# Fitting a nanobody to a response regulator receiver protein

How does a binder hold a surface where hydrophobic side chains lie among charges of both signs? Covering the hydrophobic groups is favorable, but any polar group stripped of water needs a new partner. This is the problem posed by the target, a response regulator receiver protein from Hirschia. All structures and binding effects described here are computed, and none is measured.

Target sequence: MVIDNAQKSRARNPSILVVDDHANISKLVEAYIIKAGLSHIRIQHADCLEIACLKIESDTPDLILLDNLLPPHFDFRQSIKELDGAFSGPIILFSSEIPINIGEEDADQRLAAIISKDDISSKNFIETIQQQISI

Starting nanobody: QVQLVESGGGLVQAGGSLRLSCTASGYSISNDLLAWYRQAPGKERELVAAISNGGRTYYADSVKGRFTISRDNTKNTVSLQMDSLKPEDTAVYYCNADHDDIENYRYEDFWGQGTQVTVSS

Predicted complex (target, then binder):
């Protein structure tokens, strides 16, 4: 029996949900993913947690890039609390400012990785994405 | 060409009602997350209501119980019924579609040009 691998590949193309109140961030992520030769990875954006939860329900992403400063929240831990129950996959903290006390609270254990936005052009950014998305 | 076109805005007295409609052309909205945003002068654009392709809805706290979002995939439209309008609802309202382009394995973000809603005291 030969399974149609094209249908399996299309149905399982990975996706990243970028949760950031600045829409330009998701466009930058998409640009660097394409530049790295990974244009099969789908990039979606949510400008708030409420939209993020609706998008998770519609098409569960393989990875979330979560901003630390997501108004009205000024700490990613509050955002993780709101994602509770909606998403169980990897979450990467993707922020311009990394909280000093990372690792000291239970919510910090939810993070699969931490990446500074200043490193978006680095090999580390792409390699970290690839580690969380097994394709 | 893909277009989202809003209609139904206007001037209404406080306590009144308006129904906004947004019609998509050039593609089907059936896979989209659809939303209404608004922007008042001097303020940032804010989410008002959203409806998923499966029909699940979200409403901002400021409009819960007064506004109702709905979609009609056969007419390619999303609508916002706005009841018990208040002066603070005065804003330009924008239709937004987050489109899942399944054939090309990407998401696209479409915006209408906006429709003015003005609620007088």
């Amino acid at each position: 029996m030969v399974i149609d691998n094209a249908q399996k590949s299309r149905a399982r193309n990975p996706s990243i949900l970028v949760v950031d109140d600045h829409a330009n961030i998701s466009k930058l992520v998409e640009a660097y993913i394409i530049k790295a030769g990974l244009s099969h990875i789908r990039i979606q954006h949510a400008d708030c947690l409420e939209i993020a939860c609706l998008k998770i329900e519609s098409d569960t992403p393989d990875l979330i890039l979560l901003d630390n400063l997501l108004p009205p929240h000024f700490d990613f831990r509050q955002s993780i609390k709101e994602l509770d129950g909606a998403f169980s996959g990897p979450i990467i903290l993707f922020s311009s400012e990394i909280p000093i006390n990372i690792g000291e609270e239970d919510a910090d254990q939810r993070l699969a990785a931490i990446i500074s936005k200043d490193d978006i052009s680095s090999k580390n950014f792409i390699e970290t994405i690839q580690q969380q998305i097994s394709i | 060409q893909v277009q989202l076109v809003e209609s139904g805005g206007g001037l209404v007295q406080a306590g009144g009602s308006l129904r906004l409609s947004c019609t998509a052309s050039g593609y089907s909205i059936s896979n989209d997350l659809l939303a209404w945003y608004r922007q008042a002068p001097g303020k940032e654009r804010e989410l008002v209501a959203a409806i998923s392709n499966g029909g699940r809805t979200y409403y901002a706290d400021s409009v819960k119980g007064r506004f109702t979002i709905s979609r009609d995939n056969t007419k390619n439209t999303v609508s916002l019924q706005m009841d018990s309008l208040k002066p603070e609802d005065t804003a330009v309202y924008y239709c937004n579609a987050d489109h899942d382009d399944i054939e090309n394995y990407r998401y696209e973000d479409f915006w209408g040009q906006g429709t003015q809603v003005t609620v007088s005291s």

Numbering is sequential along each chain and follows no antibody scheme. At the start, the binder's CDR1 and CDR2 loops meet the helix spanning target Glu50 to Ser58, while CDR3 reaches the strand carrying target Arg42 and Gln44. Every substitution is made in the binder, and each mutant is compared with the parent sequence, meaning the best design so far.

## 1. Asp98Asn/Tyr107Lys

If we make Asp98Asn/Tyr107Lys, do we lose affinity?

Yes, predicted affinity falls sharply, and the parent sequence stays. In CDR3, Asp98 forms a salt bridge with target Lys55, while Tyr107 hydrogen bonds to target Arg42 and Asp59. The mutant cannot be placed reliably on the target. A lysine near target Arg42 may be repelled, though this mutant does not separate the two substitutions.

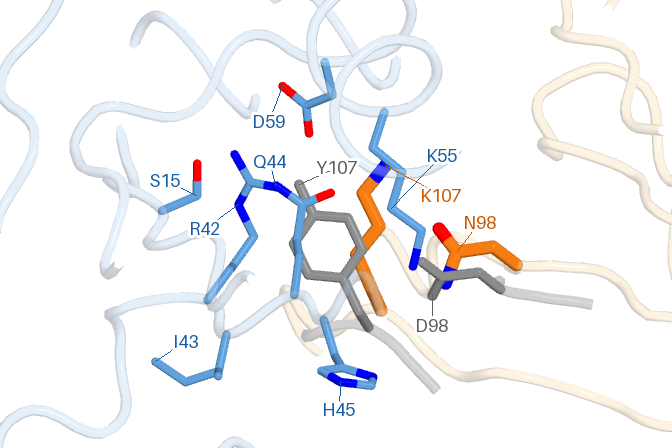
Asp98Asn/Tyr107Lys near target Arg42, Gln44, Lys55 and Asp59, with old side chains gray, new ones orange and target residues blue. Throughout, dashed lines are the polar contacts of just the one model drawn; the text follows the consensus of the predictions, so the two can differ.

## 2. Gly54Arg/Asp98Asn/Tyr105Gly

Does Gly54Arg/Asp98Asn/Tyr105Gly hurt or help binding?

It helps predicted binding, and all three substitutions are carried forward. In CDR2, Arg54 hydrogen bonds to the backbone of target Ser58, where glycine had no stable contact. In CDR3, Asn98 trades the salt bridge to target Lys55 for a hydrogen bond, and Gly105 gives up tyrosine's packing against target Arg10, Asn13 and Arg42. The binder shifts, moving its Tyr107 toward target Lys27 and His45. No single substitution can be credited.

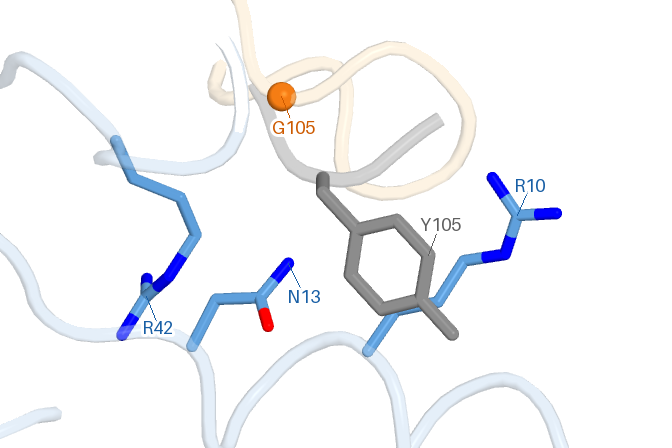
Tyr105Gly beside target Arg10, Asn13 and Arg42.

## 3. Ile102Trp

Would Ile102Trp hurt the binder's grip on the target?

No, binding is expected to hold steady, and the parent sequence is retained. Isoleucine at this CDR3 position rests against target Gln7 and Arg10, whereas tryptophan lies against target Arg42. The larger side chain seems to exchange one contact patch for another of similar worth.

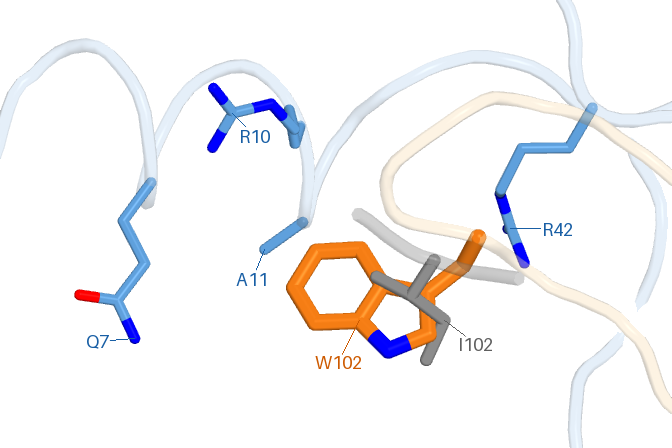
Ile102Trp with target Gln7, Arg10 and Arg42.

## 4. Leu33Phe/Asn53Ser/Tyr58Trp

Compared with the parent sequence, does Leu33Phe/Asn53Ser/Tyr58Trp improve binding?

No, predicted binding declines, and the mutant is dropped. In CDR1, Phe33 covers target Ile51, Leu54 and Lys55, as leucine does. In CDR2, Trp58 gains a hydrogen bond to target Glu50, but the shorter Ser53 loses the one to target Ser58. The binder also moves, breaking the bond between its framework Tyr37 and target Asp47. Such losses may outweigh the gains.

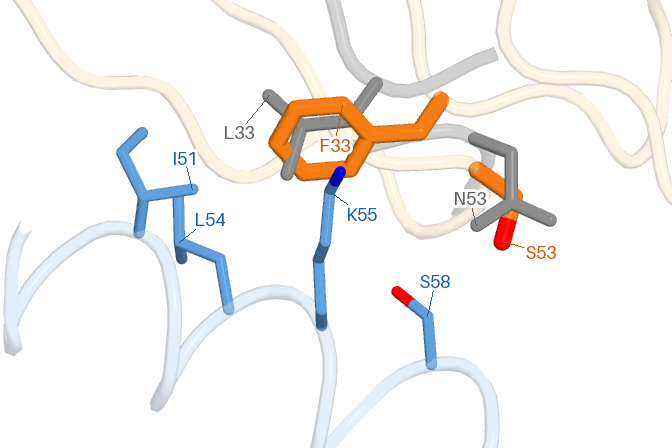
Leu33Phe/Asn53Ser with target Ile51, Leu54, Lys55 and Ser58.

## 5. Leu33Phe/Asn98Asp

Is the Leu33Phe/Asn98Asp mutant worse at binding than the parent sequence?

No, it is predicted to be equivalent, and it is not adopted. Binder Phe33 keeps leucine's partners, and binder Asp98 restores the salt bridge to target Lys55. As the binder shifts, its Tyr107 leaves target Lys27 for target Arg42. Either both substitutions matter little or their effects cancel.

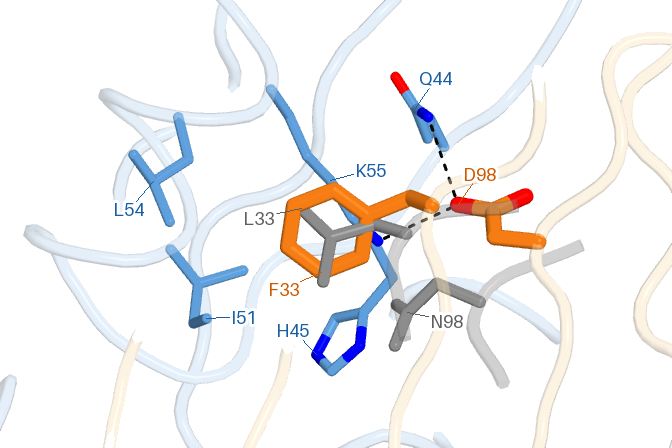
Leu33Phe/Asn98Asp with target Gln44, Ile51, Leu54 and Lys55.

## 6. Asp100Lys

If we make Asp100Lys, does affinity drop?

Yes, computed affinity drops steeply, so aspartate stays. Asp100 in CDR3 lies close to the like charge of target Asp59, which makes a charge reversal look attractive. Yet the mutant has no dependable bound arrangement. Target Arg42 is also nearby, so lysine may introduce a repulsion of its own.

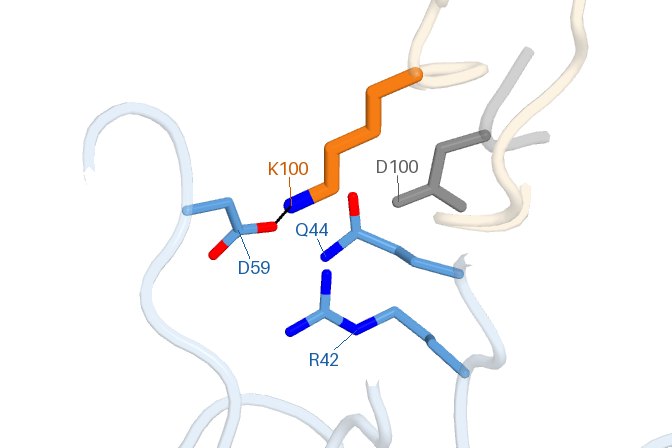
Asp100Lys near target Arg42, Gln44 and Asp59.

## 7. Tyr107Asn

Does Tyr107Asn help binding or hurt it?

It hurts predicted binding badly and is discarded. Tyr107 in CDR3 lies against target Lys27, Gln44 and His45, and its backbone hydrogen bonds to that lysine. Asparagine keeps only the packing against target Gln44, suggesting that a small amide cannot replace the ring's broad surface.

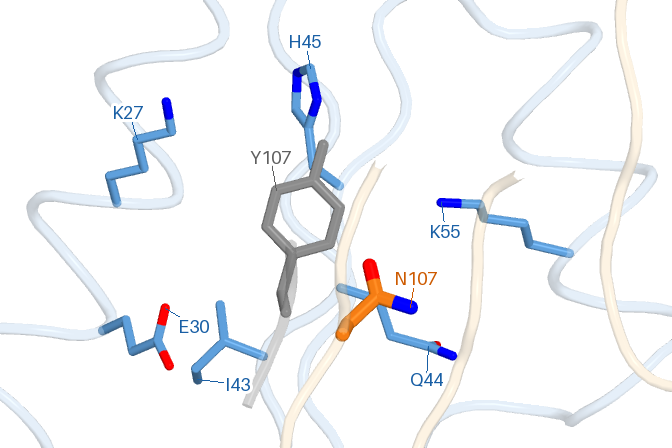
Tyr107Asn among target Lys27, Gln44 and His45.

## 8. Leu33Asn/Arg56Tyr

Would Leu33Asn/Arg56Tyr loosen the binder's grip?

Yes, it is predicted to weaken binding greatly, and neither substitution is kept. Binder Leu33 covers target Ile51 and Leu54, while Arg56 in CDR2 forms a salt bridge with target Glu57. No convincing complex emerges for the mutant. Placing a polar amide on a hydrophobic patch is a plausible cause, but the tyrosine may contribute.

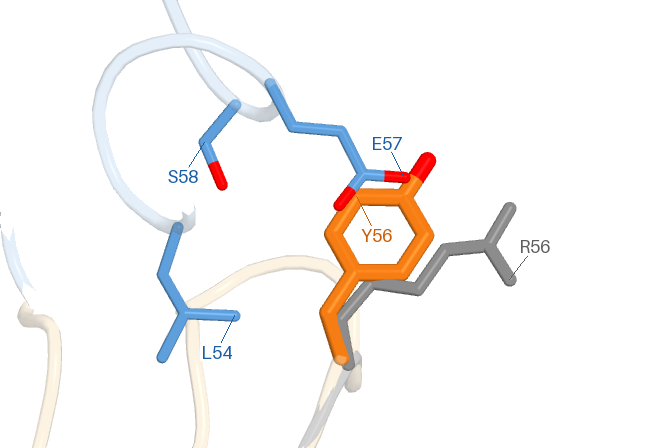
Arg56Tyr, laid onto the parent sequence's pose, with target Leu54, Glu57 and Ser58.

## 9. Asn53Asp/Asn104Glu

Does the Asn53Asp/Asn104Glu mutant bind better than the parent sequence?

Yes, predicted binding improves, and it becomes the parent sequence. Binder Asp53 preserves the hydrogen bond to target Ser58. In CDR3, Asn104 only grazes target Ser39, and Glu104 has no lasting partner. Both substitutions add negative charge, but their contacts do not explain the gain.

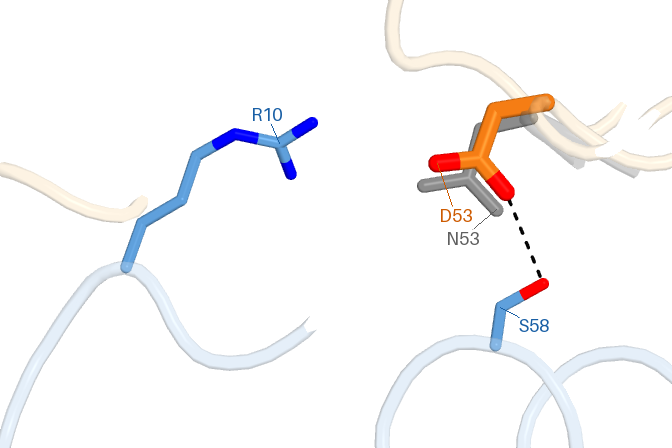
Asn53Asp with target Arg10 and Ser58.

## 10. Arg56Pro

Is Arg56Pro a poorer binder than the parent sequence?

No, modelled binding is about the same, and arginine stays. Proline still touches target Glu57 but cannot form the salt bridge. That bridge may be worth little, as is common when water competes for surface charges.

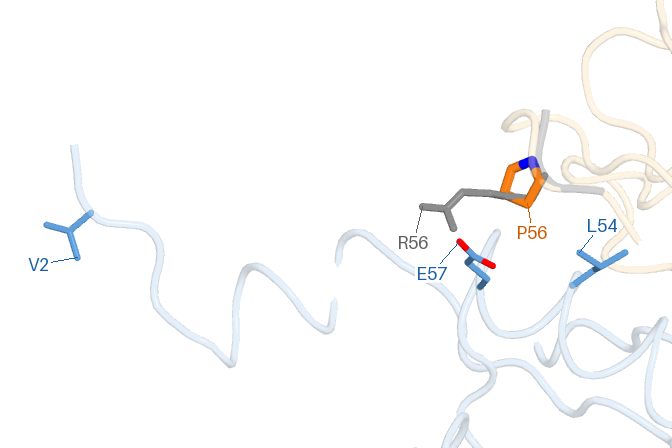
Arg56Pro beside target Leu54 and Glu57.

## 11. Tyr107Ser

If we make Tyr107Ser, do we lose affinity?

Yes, predicted affinity falls, and tyrosine is retained. Serine keeps the backbone hydrogen bond to target Lys27 and adds bonds to the backbones of target Ile43 and His45. However, the ring's packing against target Lys27 and His45 is gone. The new bonds apparently cannot compensate, perhaps because they merely replace bonds to water.

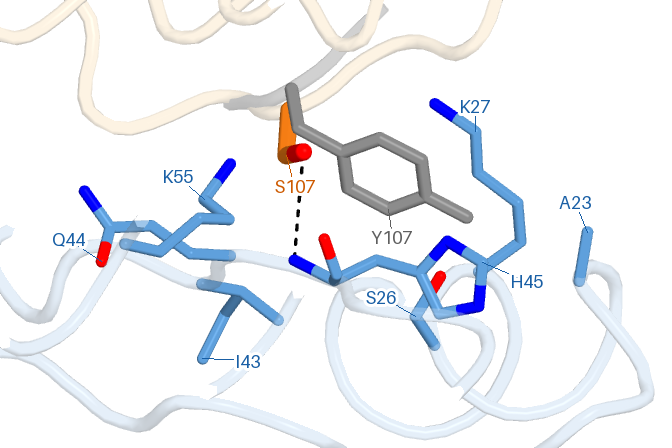
Tyr107Ser with target Lys27, Ile43, Gln44 and His45.

## 12. Asp100Phe

Does Asp100Phe hurt or help binding?

It hurts computed binding severely and is not kept. In the current parent sequence, Asp100 hydrogen bonds to target Gln44 and forms a salt bridge with target Lys55. Phenylalanine can do neither and settles against target Arg42. The binder shifts, and its Gly105 loses a backbone bond to target Ile43. Together with the lysine result, this suggests a preference for a small acidic side chain.

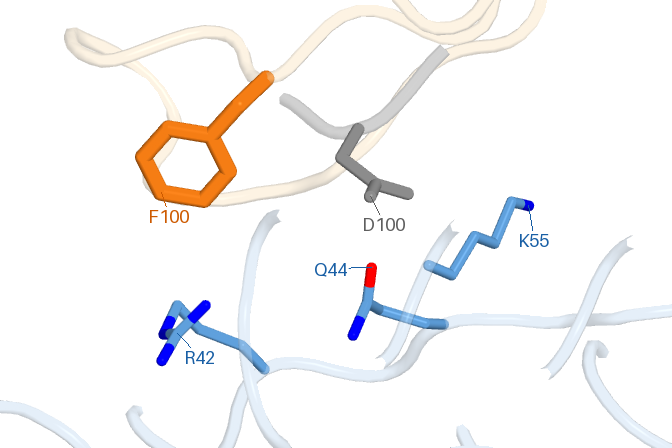
Asp100Phe near target Arg42, Gln44 and Lys55.

## 13. Asp53Ser/Tyr107Arg/Asp109Ser

Would Asp53Ser/Tyr107Arg/Asp109Ser weaken the binder's hold?

Yes, binding is expected to be far weaker, so the parent sequence stands. The mutant's position on the target is uncertain. It replaces the aspartate that bonds to target Ser58, the ring that meets target Lys27 and His45, and a CDR3 aspartate that just brushes target Ala23. Arginine beside target Lys27 may be unfavorable, though the cause is not isolated.

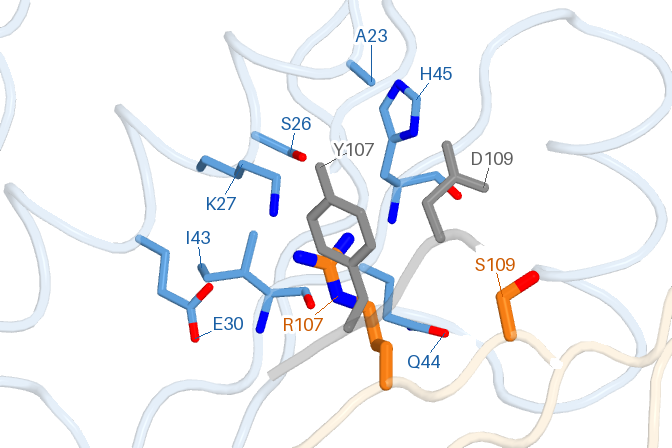
Tyr107Arg/Asp109Ser with target Ala23, Lys27, Glu30 and His45.

## 14. Arg54Tyr

Compared with the parent sequence, does Arg54Tyr improve binding?

No, predicted binding declines sharply, and arginine remains. Binder Arg54 leans on target Ser58, whereas tyrosine finds no consistent partner. In CDR3, Asn98 also loses its bond to the backbone of target His45, and Asp100 lets go of target Gln44 and Lys55. A substitution in one loop thus appears to unsettle another.

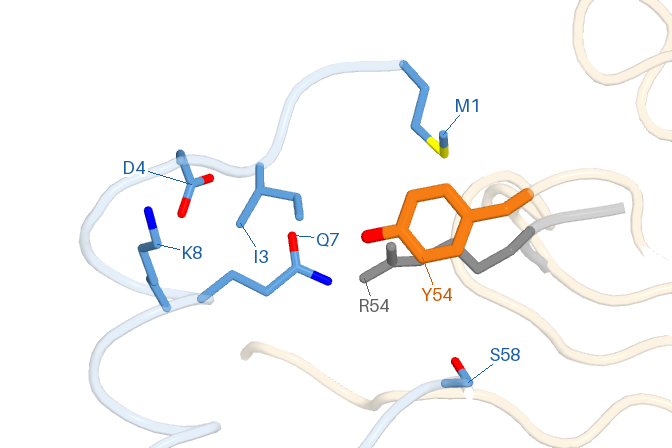
Arg54Tyr with target Asp4, Gln7, Lys8 and Ser58.

## 15. Ala50Tyr/Asp53Tyr/Gly105Phe

Is Ala50Tyr/Asp53Tyr/Gly105Phe worse at binding than the parent sequence?

Yes, it is predicted to be far worse and is set aside. In CDR2, Ala50 lightly contacts target Ile51 and Leu54, and Asp53 bonds to target Ser58. Binder Gly105 pairs backbone to backbone with target Ile43. With rings at all three positions, no reliable complex is found. Crowding is a reasonable guess, but where it arises is unresolved.

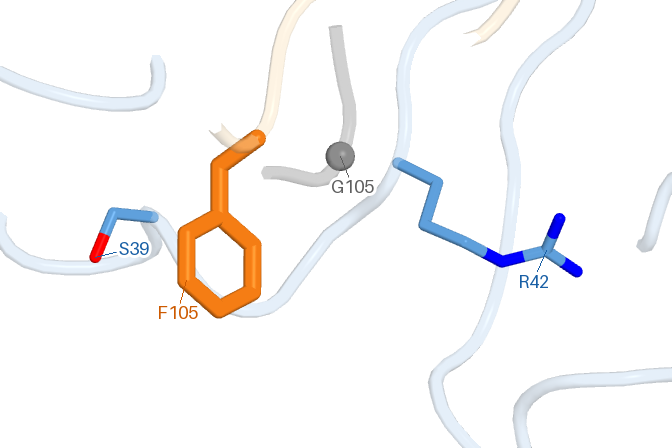
Gly105Phe, laid onto the parent sequence's pose, near target Ser39 and Arg42.

## 16. Tyr107Phe

If we make Tyr107Phe, do we give up affinity?

No, we gain predicted affinity, and phenylalanine is carried forward. The ring still meets target Lys27 and His45 and now also contacts target Ser26, Glu30 and Ile43. Its backbone adds a hydrogen bond to target Glu30, and that of binder Glu103 gains one to target Arg10. Removing the hydroxyl may let the ring settle between helix and strand without burying a polar group.

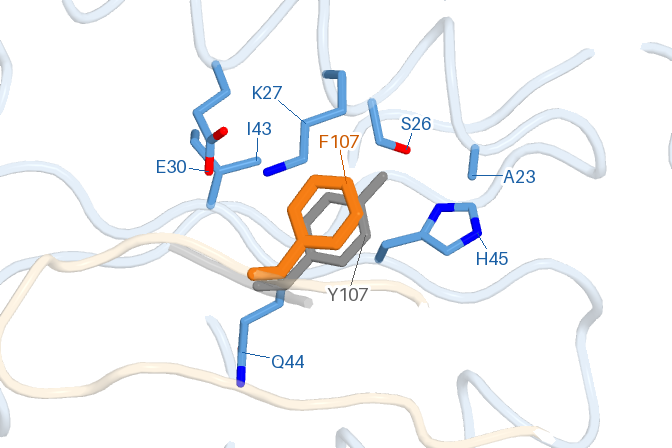
Tyr107Phe among target Ser26, Lys27, Glu30, Ile43 and His45.

## 17. Asp109Ile

Does Asp109Ile hurt or help binding?

It helps modelled binding and joins the parent sequence. Aspartate at this CDR3 position rests against target Ala23, while isoleucine contacts target His45, which binder Phe107 also touches. A branched hydrocarbon probably suits the histidine ring and costs less to remove from water than a carboxylate.

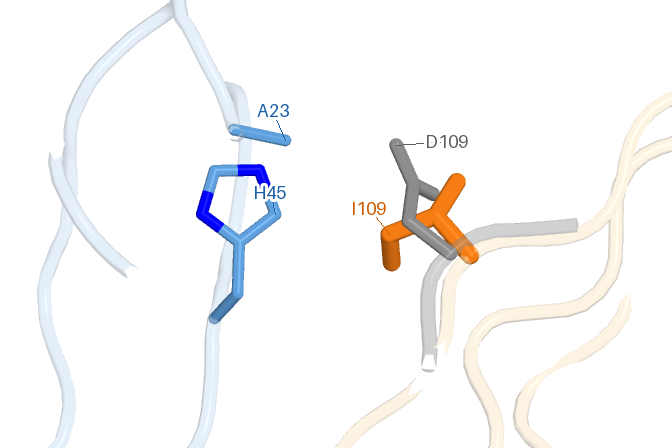
Asp109Ile with target Ala23 and His45.

## 18. Arg54Lys

Would Arg54Lys hurt the binder's grip?

No, binding is predicted to hold steady, and the parent sequence is unchanged. Lysine keeps the packing against target Ser58 but lacks arginine's hydrogen bond to its backbone. Given the tyrosine result, a flexible, positively charged side chain may matter more than that bond.

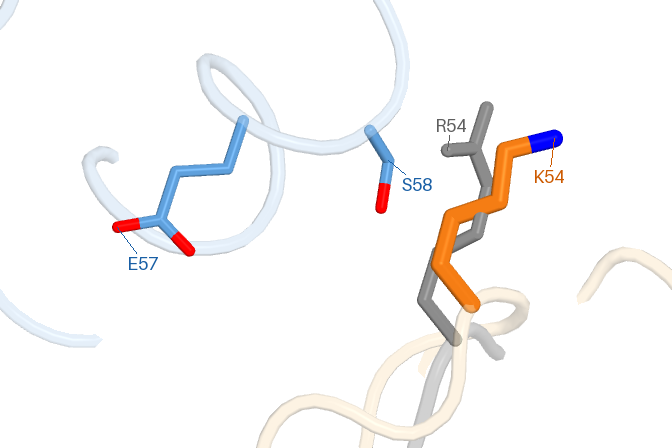
Arg54Lys beside target Glu57 and Ser58.

## What this target wants from a binder

The best design is mutant 17, which carries Asn53Asp/Gly54Arg/Asp98Asn/Asn104Glu/Tyr105Gly/Tyr107Phe/Asp109Ile. It is predicted to bind far better than the starting nanobody, and its interface is modelled with confidence.

Final sequence: QVQLVESGGGLVQAGGSLRLSCTASGYSISNDLLAWYRQAPGKERELVAAISDRGRTYYADSVKGRFTISRDNTKNTVSLQMDSLKPEDTAVYYCNANHDDIEEGRFEIFWGQGTQVTVSS

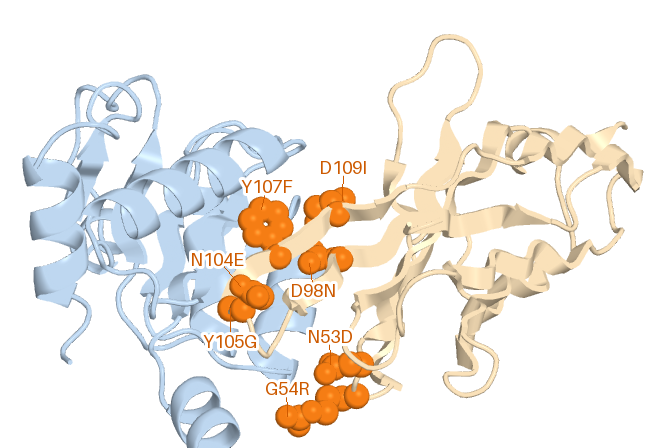
The whole final complex, with the target pale blue, the binder pale orange and side chains that differ from the start as orange spheres.

In CDR3, the predictions favor phenylalanine at 107, between target Lys27 and His45, with hydrophobic isoleucine at 109. They also favor aspartate at 100, facing target Gln44 and Lys55. Single substitutions support each of these choices. Binder Gly105, which pairs with the backbone of target Ile43, is supported only in combination, as are binder Asp53, Asn98 and Glu104.

Along the target helix from Glu50 to Ser58, the predictions favor arginine or lysine at binder position 54. Less directly, they point to a hydrophobic residue at binder position 33, covering target Ile51 and Leu54. Binder Tyr37, Leu47 and Tyr58 complete this face but are never varied alone, while binder position 56 tolerates proline and 102 tolerates tryptophan.

The binder choices predicted to weaken binding are small polar residues at 107, lysine or phenylalanine at 100, and tyrosine at 54. The combined mutants also suggest avoiding a positive charge at 107, a polar residue at 33, and bulky rings placed together at 50, 53 and 105.